Antibody mutations at the surface of a DUF2171 domain-containing protein

A histidine on one strand of the target, a DUF2171 domain-containing protein, meets three light chain side chains of the starting antibody Fv. Aspartates lie near it, and the site continues across loops to helices that face the heavy chain. All structures and binding outcomes here are computed, not measured.

Target sequence: MTQTSQIREHMEVKGSDGGHVGRVDHVLGNEIELAKMDIAGGFKHHLIPLSWVDHVDEHVHLNVSKDDAKAQWREKH

Starting antibody: VH: QVQLVQSGAEVKKPGASVKVSCKASGYTSTYDAVHWVRQAPGQGLEWMGRILLGTGYTKYAPRLQDRVTMTRDTSTSTVYMELSSLRSEDTAVYYCARTDPTGIPAYWGQGTTVTVSS VL: DVVMTQSPLSLPVTLGQPASISCKSSQSLQYSNGYYQLHWFQQRPGQSPRRLIYKASNRDSGVPDRFSGSGSGTDFTLKISRVEAEDVGVYYCMQYLTSPATFGQGTRLEIK

Numbering is sequential along each chain, and antibody residues are marked heavy or light. Each variant is made from the baseline, the best design so far, and compared with it.

Is heavy Y57F positive, negative or null for affinity?

Prediction: Null, most likely, so the baseline stays. Either ring at this CDR-H2 position rests against target A71, which suggests that the tyrosine hydroxyl adds little.

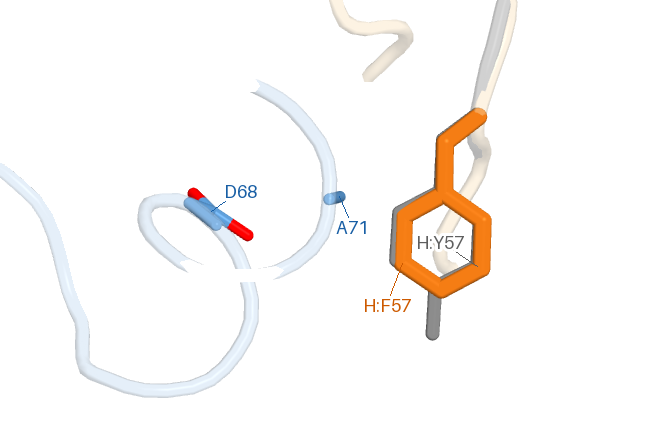
Heavy Y57F near target D68 and A71, with the old side chain gray, the new one orange and target residues blue. Each close-up shows one of several predicted models, with close polar atoms joined by dashes; the text counts only contacts that most of the models share.

Tighter or looser binding after light L97D?

Prediction: Looser. The CDR-L3 leucine lies against target D17, whereas aspartate only grazes target S16 and D17. Light Y31 shifts its packing from target D17 to D54, and the heavy G54 backbone gains a hydrogen bond to target Q72. Lost packing and the meeting of two negative charges probably outweigh that gain.

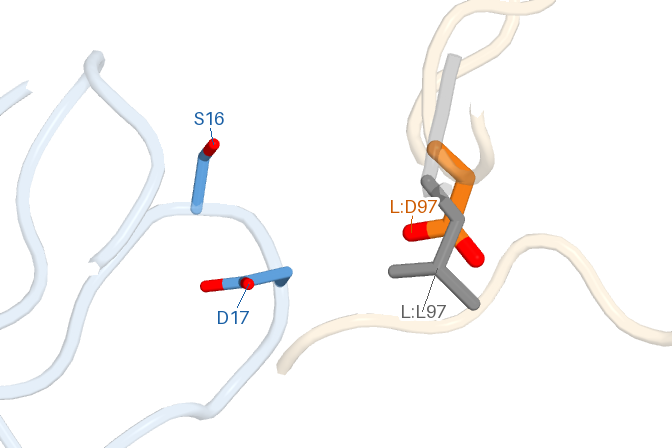
Light L97D beside target S16 and D17.

Does light Y31F tend to improve or spoil binding?

Prediction: It tends to spoil it. This CDR-L1 tyrosine touches target S16, D17 and H55 and hydrogen bonds to D54. Phenylalanine keeps only the S16 and H55 contacts, and light K55 loses its hydrogen bond to target N63. A polar group on the ring seems useful in this polar patch.

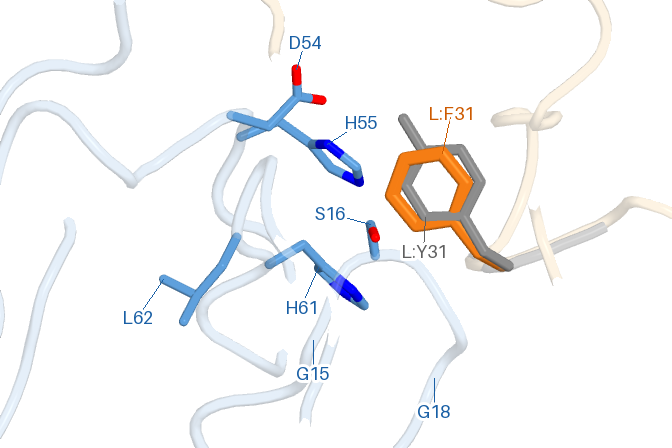
Light Y31F among target S16, D54, H55 and their neighbors.

True or false: would light Y35K outperform the baseline?

Prediction: False, it would fall far short. The CDR-L1 tyrosine leans on target H55, and with lysine the complex cannot be modelled reliably. Losing that packing may matter, but there are no dependable new contacts to explain the result.

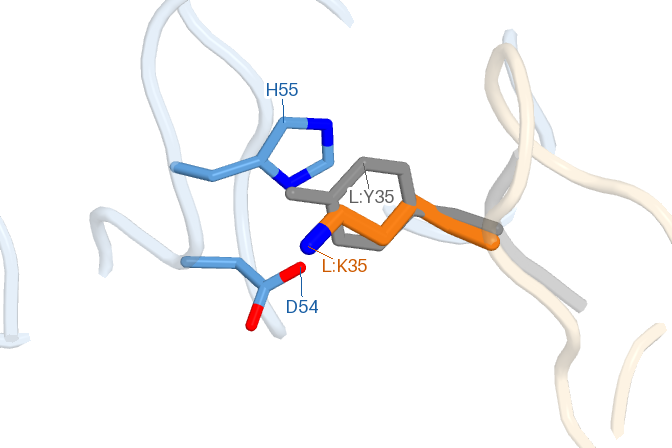
Light Y35K with target D54 and H55.

Does light Y31Q lose or gain affinity?

Prediction: It loses a great deal. The variant has no trustworthy pose to compare with tyrosine's contacts at target S16, D17, D54 and H55. Since glutamine can form hydrogen bonds, polarity without a broad ring appears insufficient here.

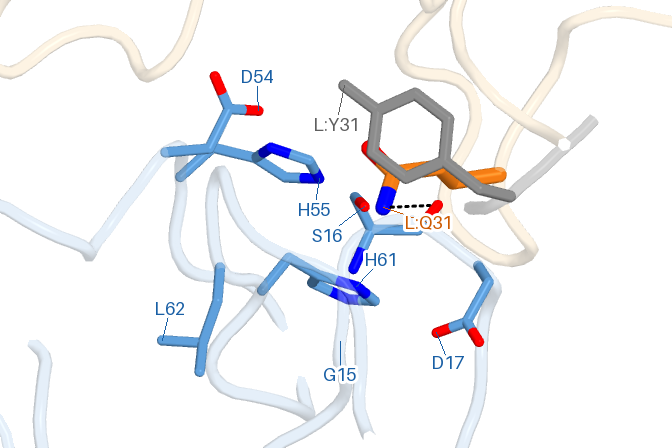
Light Y31Q near target S16, D17, D54 and H55.

Would heavy Y31L rate as positive, negative or null for affinity?

Prediction: Negative, most likely. Both side chains at this CDR-H1 position sit against target P49 and W52, so the contacts alone do not explain the drop. A flat aromatic face may suit proline and tryptophan better than branched leucine does.

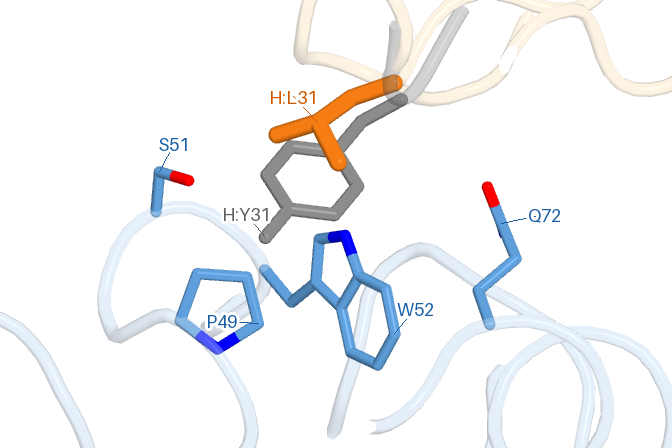
Heavy Y31L beside target P49 and W52.

Is binding tighter or looser with heavy G103P?

Prediction: Much looser. The CDR-H3 glycine just brushes target N63, and the proline variant's placement is uncertain. Proline restricts the backbone and may force the loop out of a useful shape.

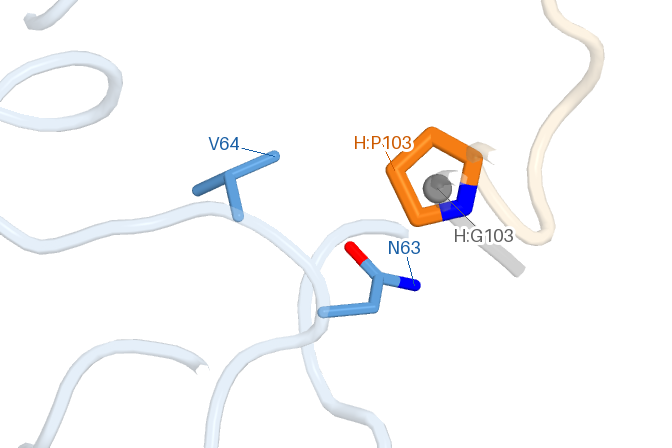
Heavy G103P with target N63 and V64.

Is heavy G103H likely to improve or spoil binding?

Prediction: It is likely to improve it, and this variant becomes the baseline. Where glycine hardly reaches target N63, histidine packs against both N63 and V64. Its ring plausibly fills unused space beside this target loop.

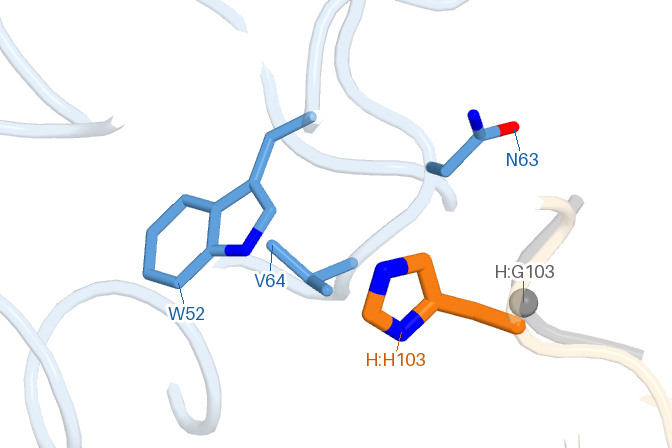
Heavy G103H near target W52, N63 and V64.

True or false: would heavy Y57D, heavy T102V, light Y31W and light L97K together beat the baseline?

Prediction: True, and all four are carried forward. Light W31 keeps tyrosine's packing with target S16 and H55 and extends it to D54, H61, L62 and N63. It hydrogen bonds to the target G15 backbone in place of D54. Light K97 only skims target S16 and D17, giving up leucine's closer fit, though its charge may suit the aspartate.

Heavy D57 still meets target A71, and heavy V102, like threonine, scarcely reaches target N63. Hydrogen bonds disappear between the heavy P101 backbone and target N63, and between light S32 and target H61. The larger tryptophan ring is a plausible contributor, but no mutation can be credited separately.

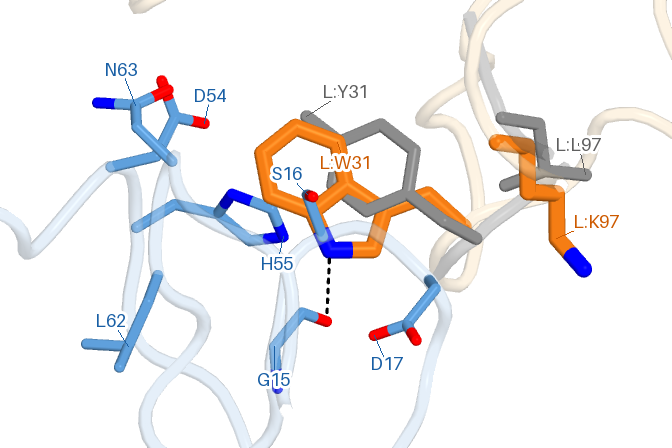
Light Y31W and light L97K with target G15, S16, D17, D54, H55, L62 and N63.

Does heavy K59Y gain or lose affinity relative to the baseline?

Prediction: It loses affinity. The CDR-H2 lysine lies against target D67 and forms a salt bridge with it, while tyrosine makes no lasting contact. This helical aspartate appears to favor a positive partner.

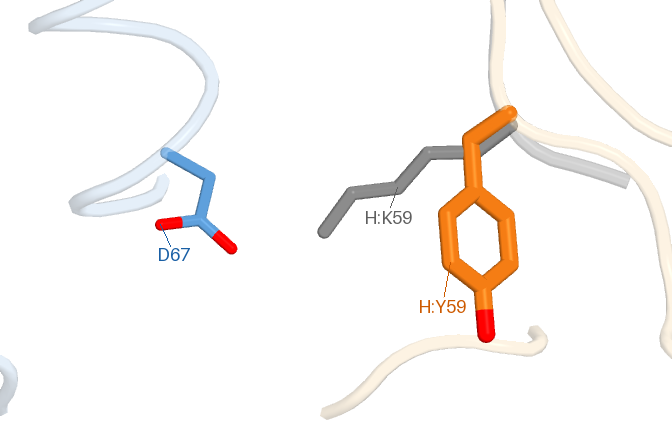
Heavy K59Y beside target D67.

Positive, negative or null: what does heavy R50W do for affinity?

Prediction: Strongly negative, most likely. The CDR-H2 arginine forms a salt bridge with target D68, and no reliable pose emerges with tryptophan. Lost charge and a rigid, bulky ring are both possible causes.

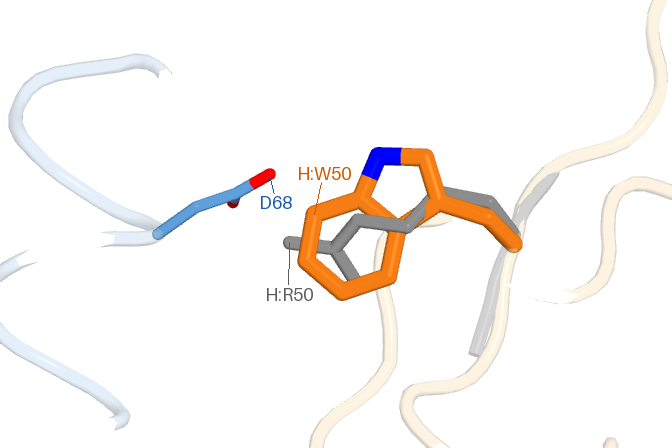
Heavy R50W, laid onto the earlier design's pose, near target D68.

Tighter or looser after heavy T55S?

Prediction: Neither, really, so threonine stays. It rests on target Q72, while serine only grazes target A71 and Q72. The packing offered by the extra methyl group in CDR-H2 seems dispensable.

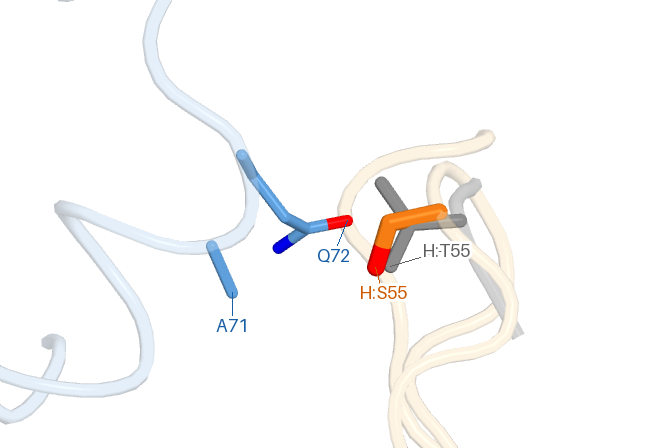
Heavy T55S with target A71 and Q72.

Does heavy D57P improve or spoil binding?

Prediction: It seems to do neither, and aspartate stays. Proline retains the contact with target A71. New hydrogen bonds join the heavy G54 backbone to target Q72 and heavy T55 to the target A71 backbone, yet bring no evident benefit.

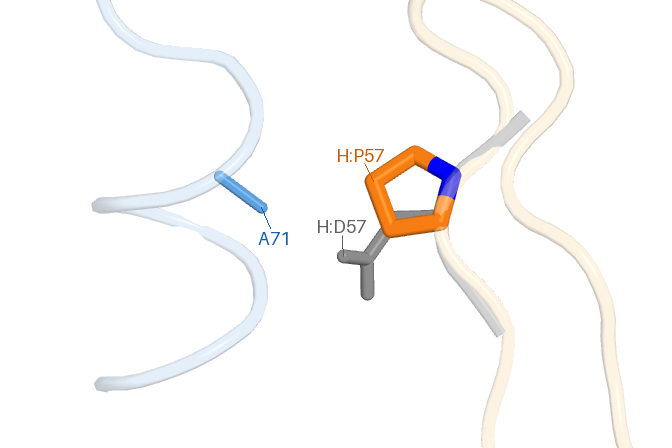
Heavy D57P beside target A71.

True or false: would light Y35R outperform the baseline?

Prediction: True, and it becomes the new baseline. Arginine preserves tyrosine's packing against target H55, adds a hydrogen bond to it and forms a salt bridge with target D54. Light W31 loses its bond to the target G15 backbone. The flat, charged guanidinium group probably serves for both packing and polar bonding. Lysine fares badly here, albeit in an earlier baseline, so charge alone seems insufficient.

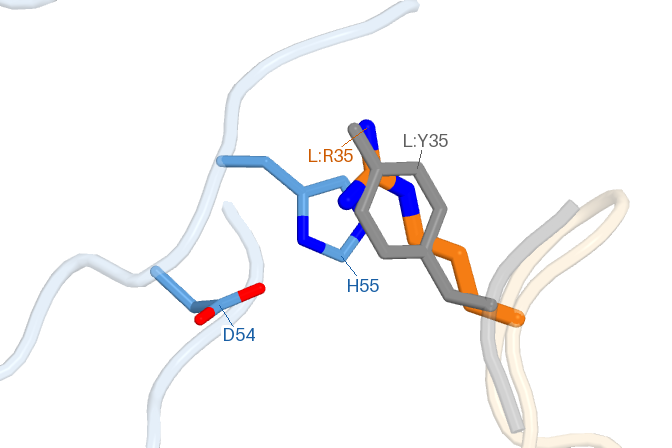
Light Y35R with target D54 and H55.

Is affinity lost or gained with heavy R50H?

Prediction: Lost. The salt bridge to target D68 gives way to a hydrogen bond, and light R35 loses its hydrogen bond to target H55. Shorter and mostly neutral, histidine is probably a poorer partner for the aspartate.

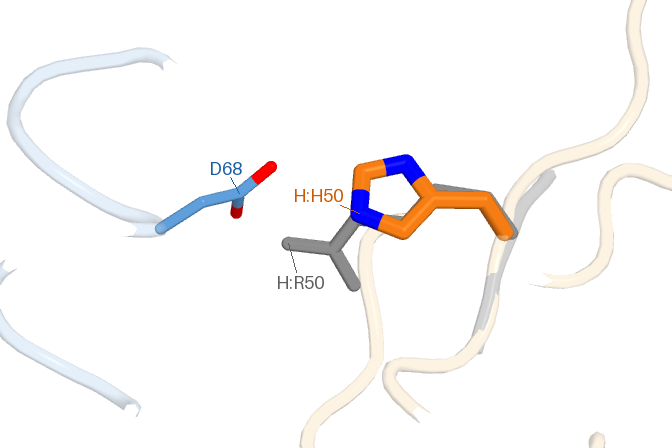
Heavy R50H beside target D68.

Is light G34N positive, negative or null for affinity?

Prediction: Null, most likely, and glycine stays. Neither residue at this CDR-L1 position keeps in contact with the target, which fits the tie.

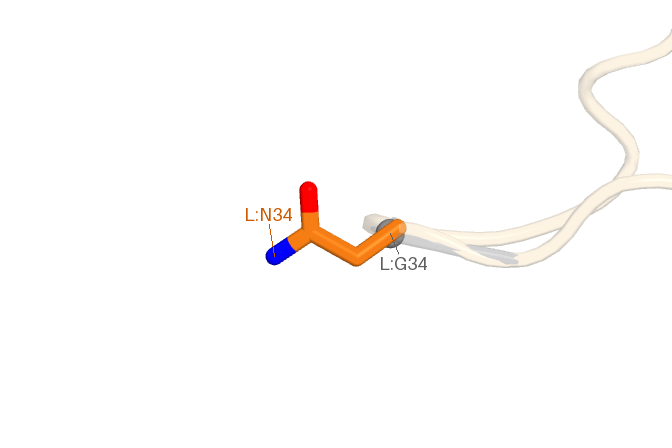
Light G34N, with no target residue close enough to draw.

Does light R35T make binding tighter or looser?

Prediction: Much looser. Threonine still touches target H55 but lacks the hydrogen bond to it and the salt bridge with target D54. Contact from a small side chain appears to be no substitute for arginine's reach and bonding.

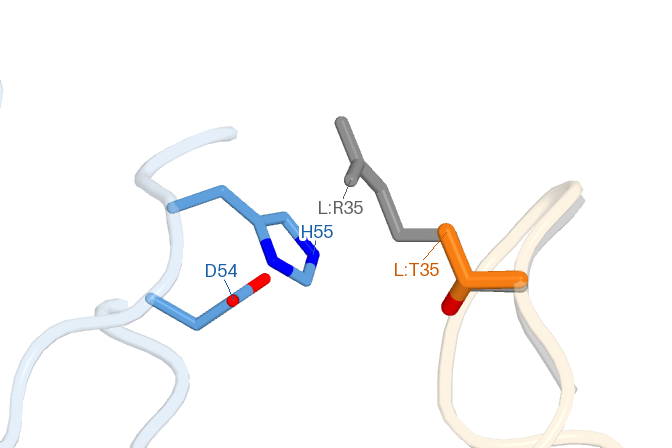
Light R35T near target D54 and H55.

Would light S32L tend to improve or spoil binding?

Prediction: It would spoil it badly. The CDR-L1 serine hydrogen bonds to target H55 and D57 and lies against target H61. Leucine packs against both histidines but makes neither bond. Hydrogen bonds return from the heavy P101 backbone to target N63 and from light W31 to the target G15 backbone, apparently without making up for the small hydroxyl side chain.

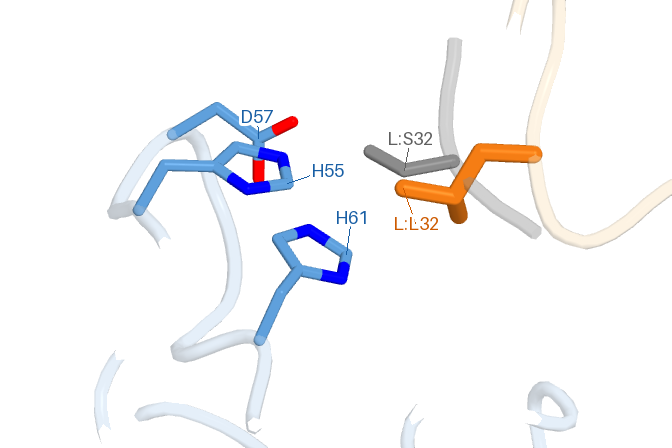
Light S32L among target H55, D57 and H61.

The best design carries heavy Y57D, T102V and G103H with light Y31W, Y35R and L97K. It is predicted to bind far better than the starting antibody, and its interface is modelled with confidence.

Final antibody: VH: QVQLVQSGAEVKKPGASVKVSCKASGYTSTYDAVHWVRQAPGQGLEWMGRILLGTGDTKYAPRLQDRVTMTRDTSTSTVYMELSSLRSEDTAVYYCARTDPVHIPAYWGQGTTVTVSS VL: DVVMTQSPLSLPVTLGQPASISCKSSQSLQWSNGRYQLHWFQQRPGQSPRRLIYKASNRDSGVPDRFSGSGSGTDFTLKISRVEAEDVGVYYCMQYKTSPATFGQGTRLEIK

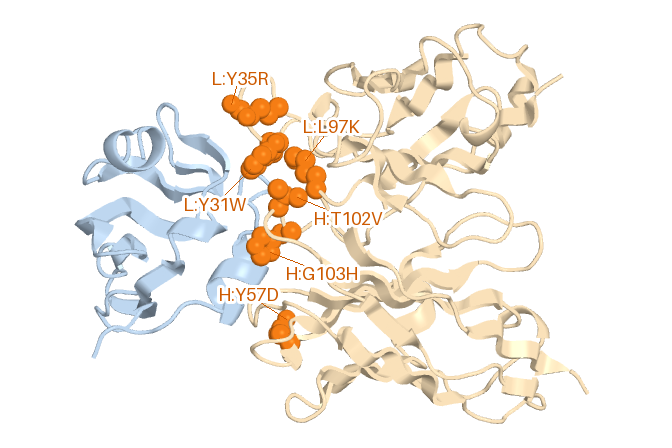
The whole final complex, with the target pale blue, the antibody pale orange and side chains that differ from the start as orange spheres.

What does this target want from a binder?

Around target D54 and H55, the predictions favor a large aromatic with a polar group at light 31, a small hydrogen bonding serine at light 32 and arginine at light 35. They favor positive partners for the helical aspartates, heavy R50 for target D68 and heavy K59 for target D67. Rings do well at heavy 31, with tyrosine against target P49 and W52, and at heavy 103, with histidine against target N63 and V64. Heavy L52, light Q37 and light K55 also make contacts but are untested, while heavy 55, heavy 57 and light 34 tolerate the mutations tried.

The predictions argue against an acid at light 97 beside target D17, proline at heavy 103, leucine at light 32, lysine or threonine at light 35, and removing the ring at either chain's position 31. They also disfavor trading the heavy chain's salt bridges for neutral rings.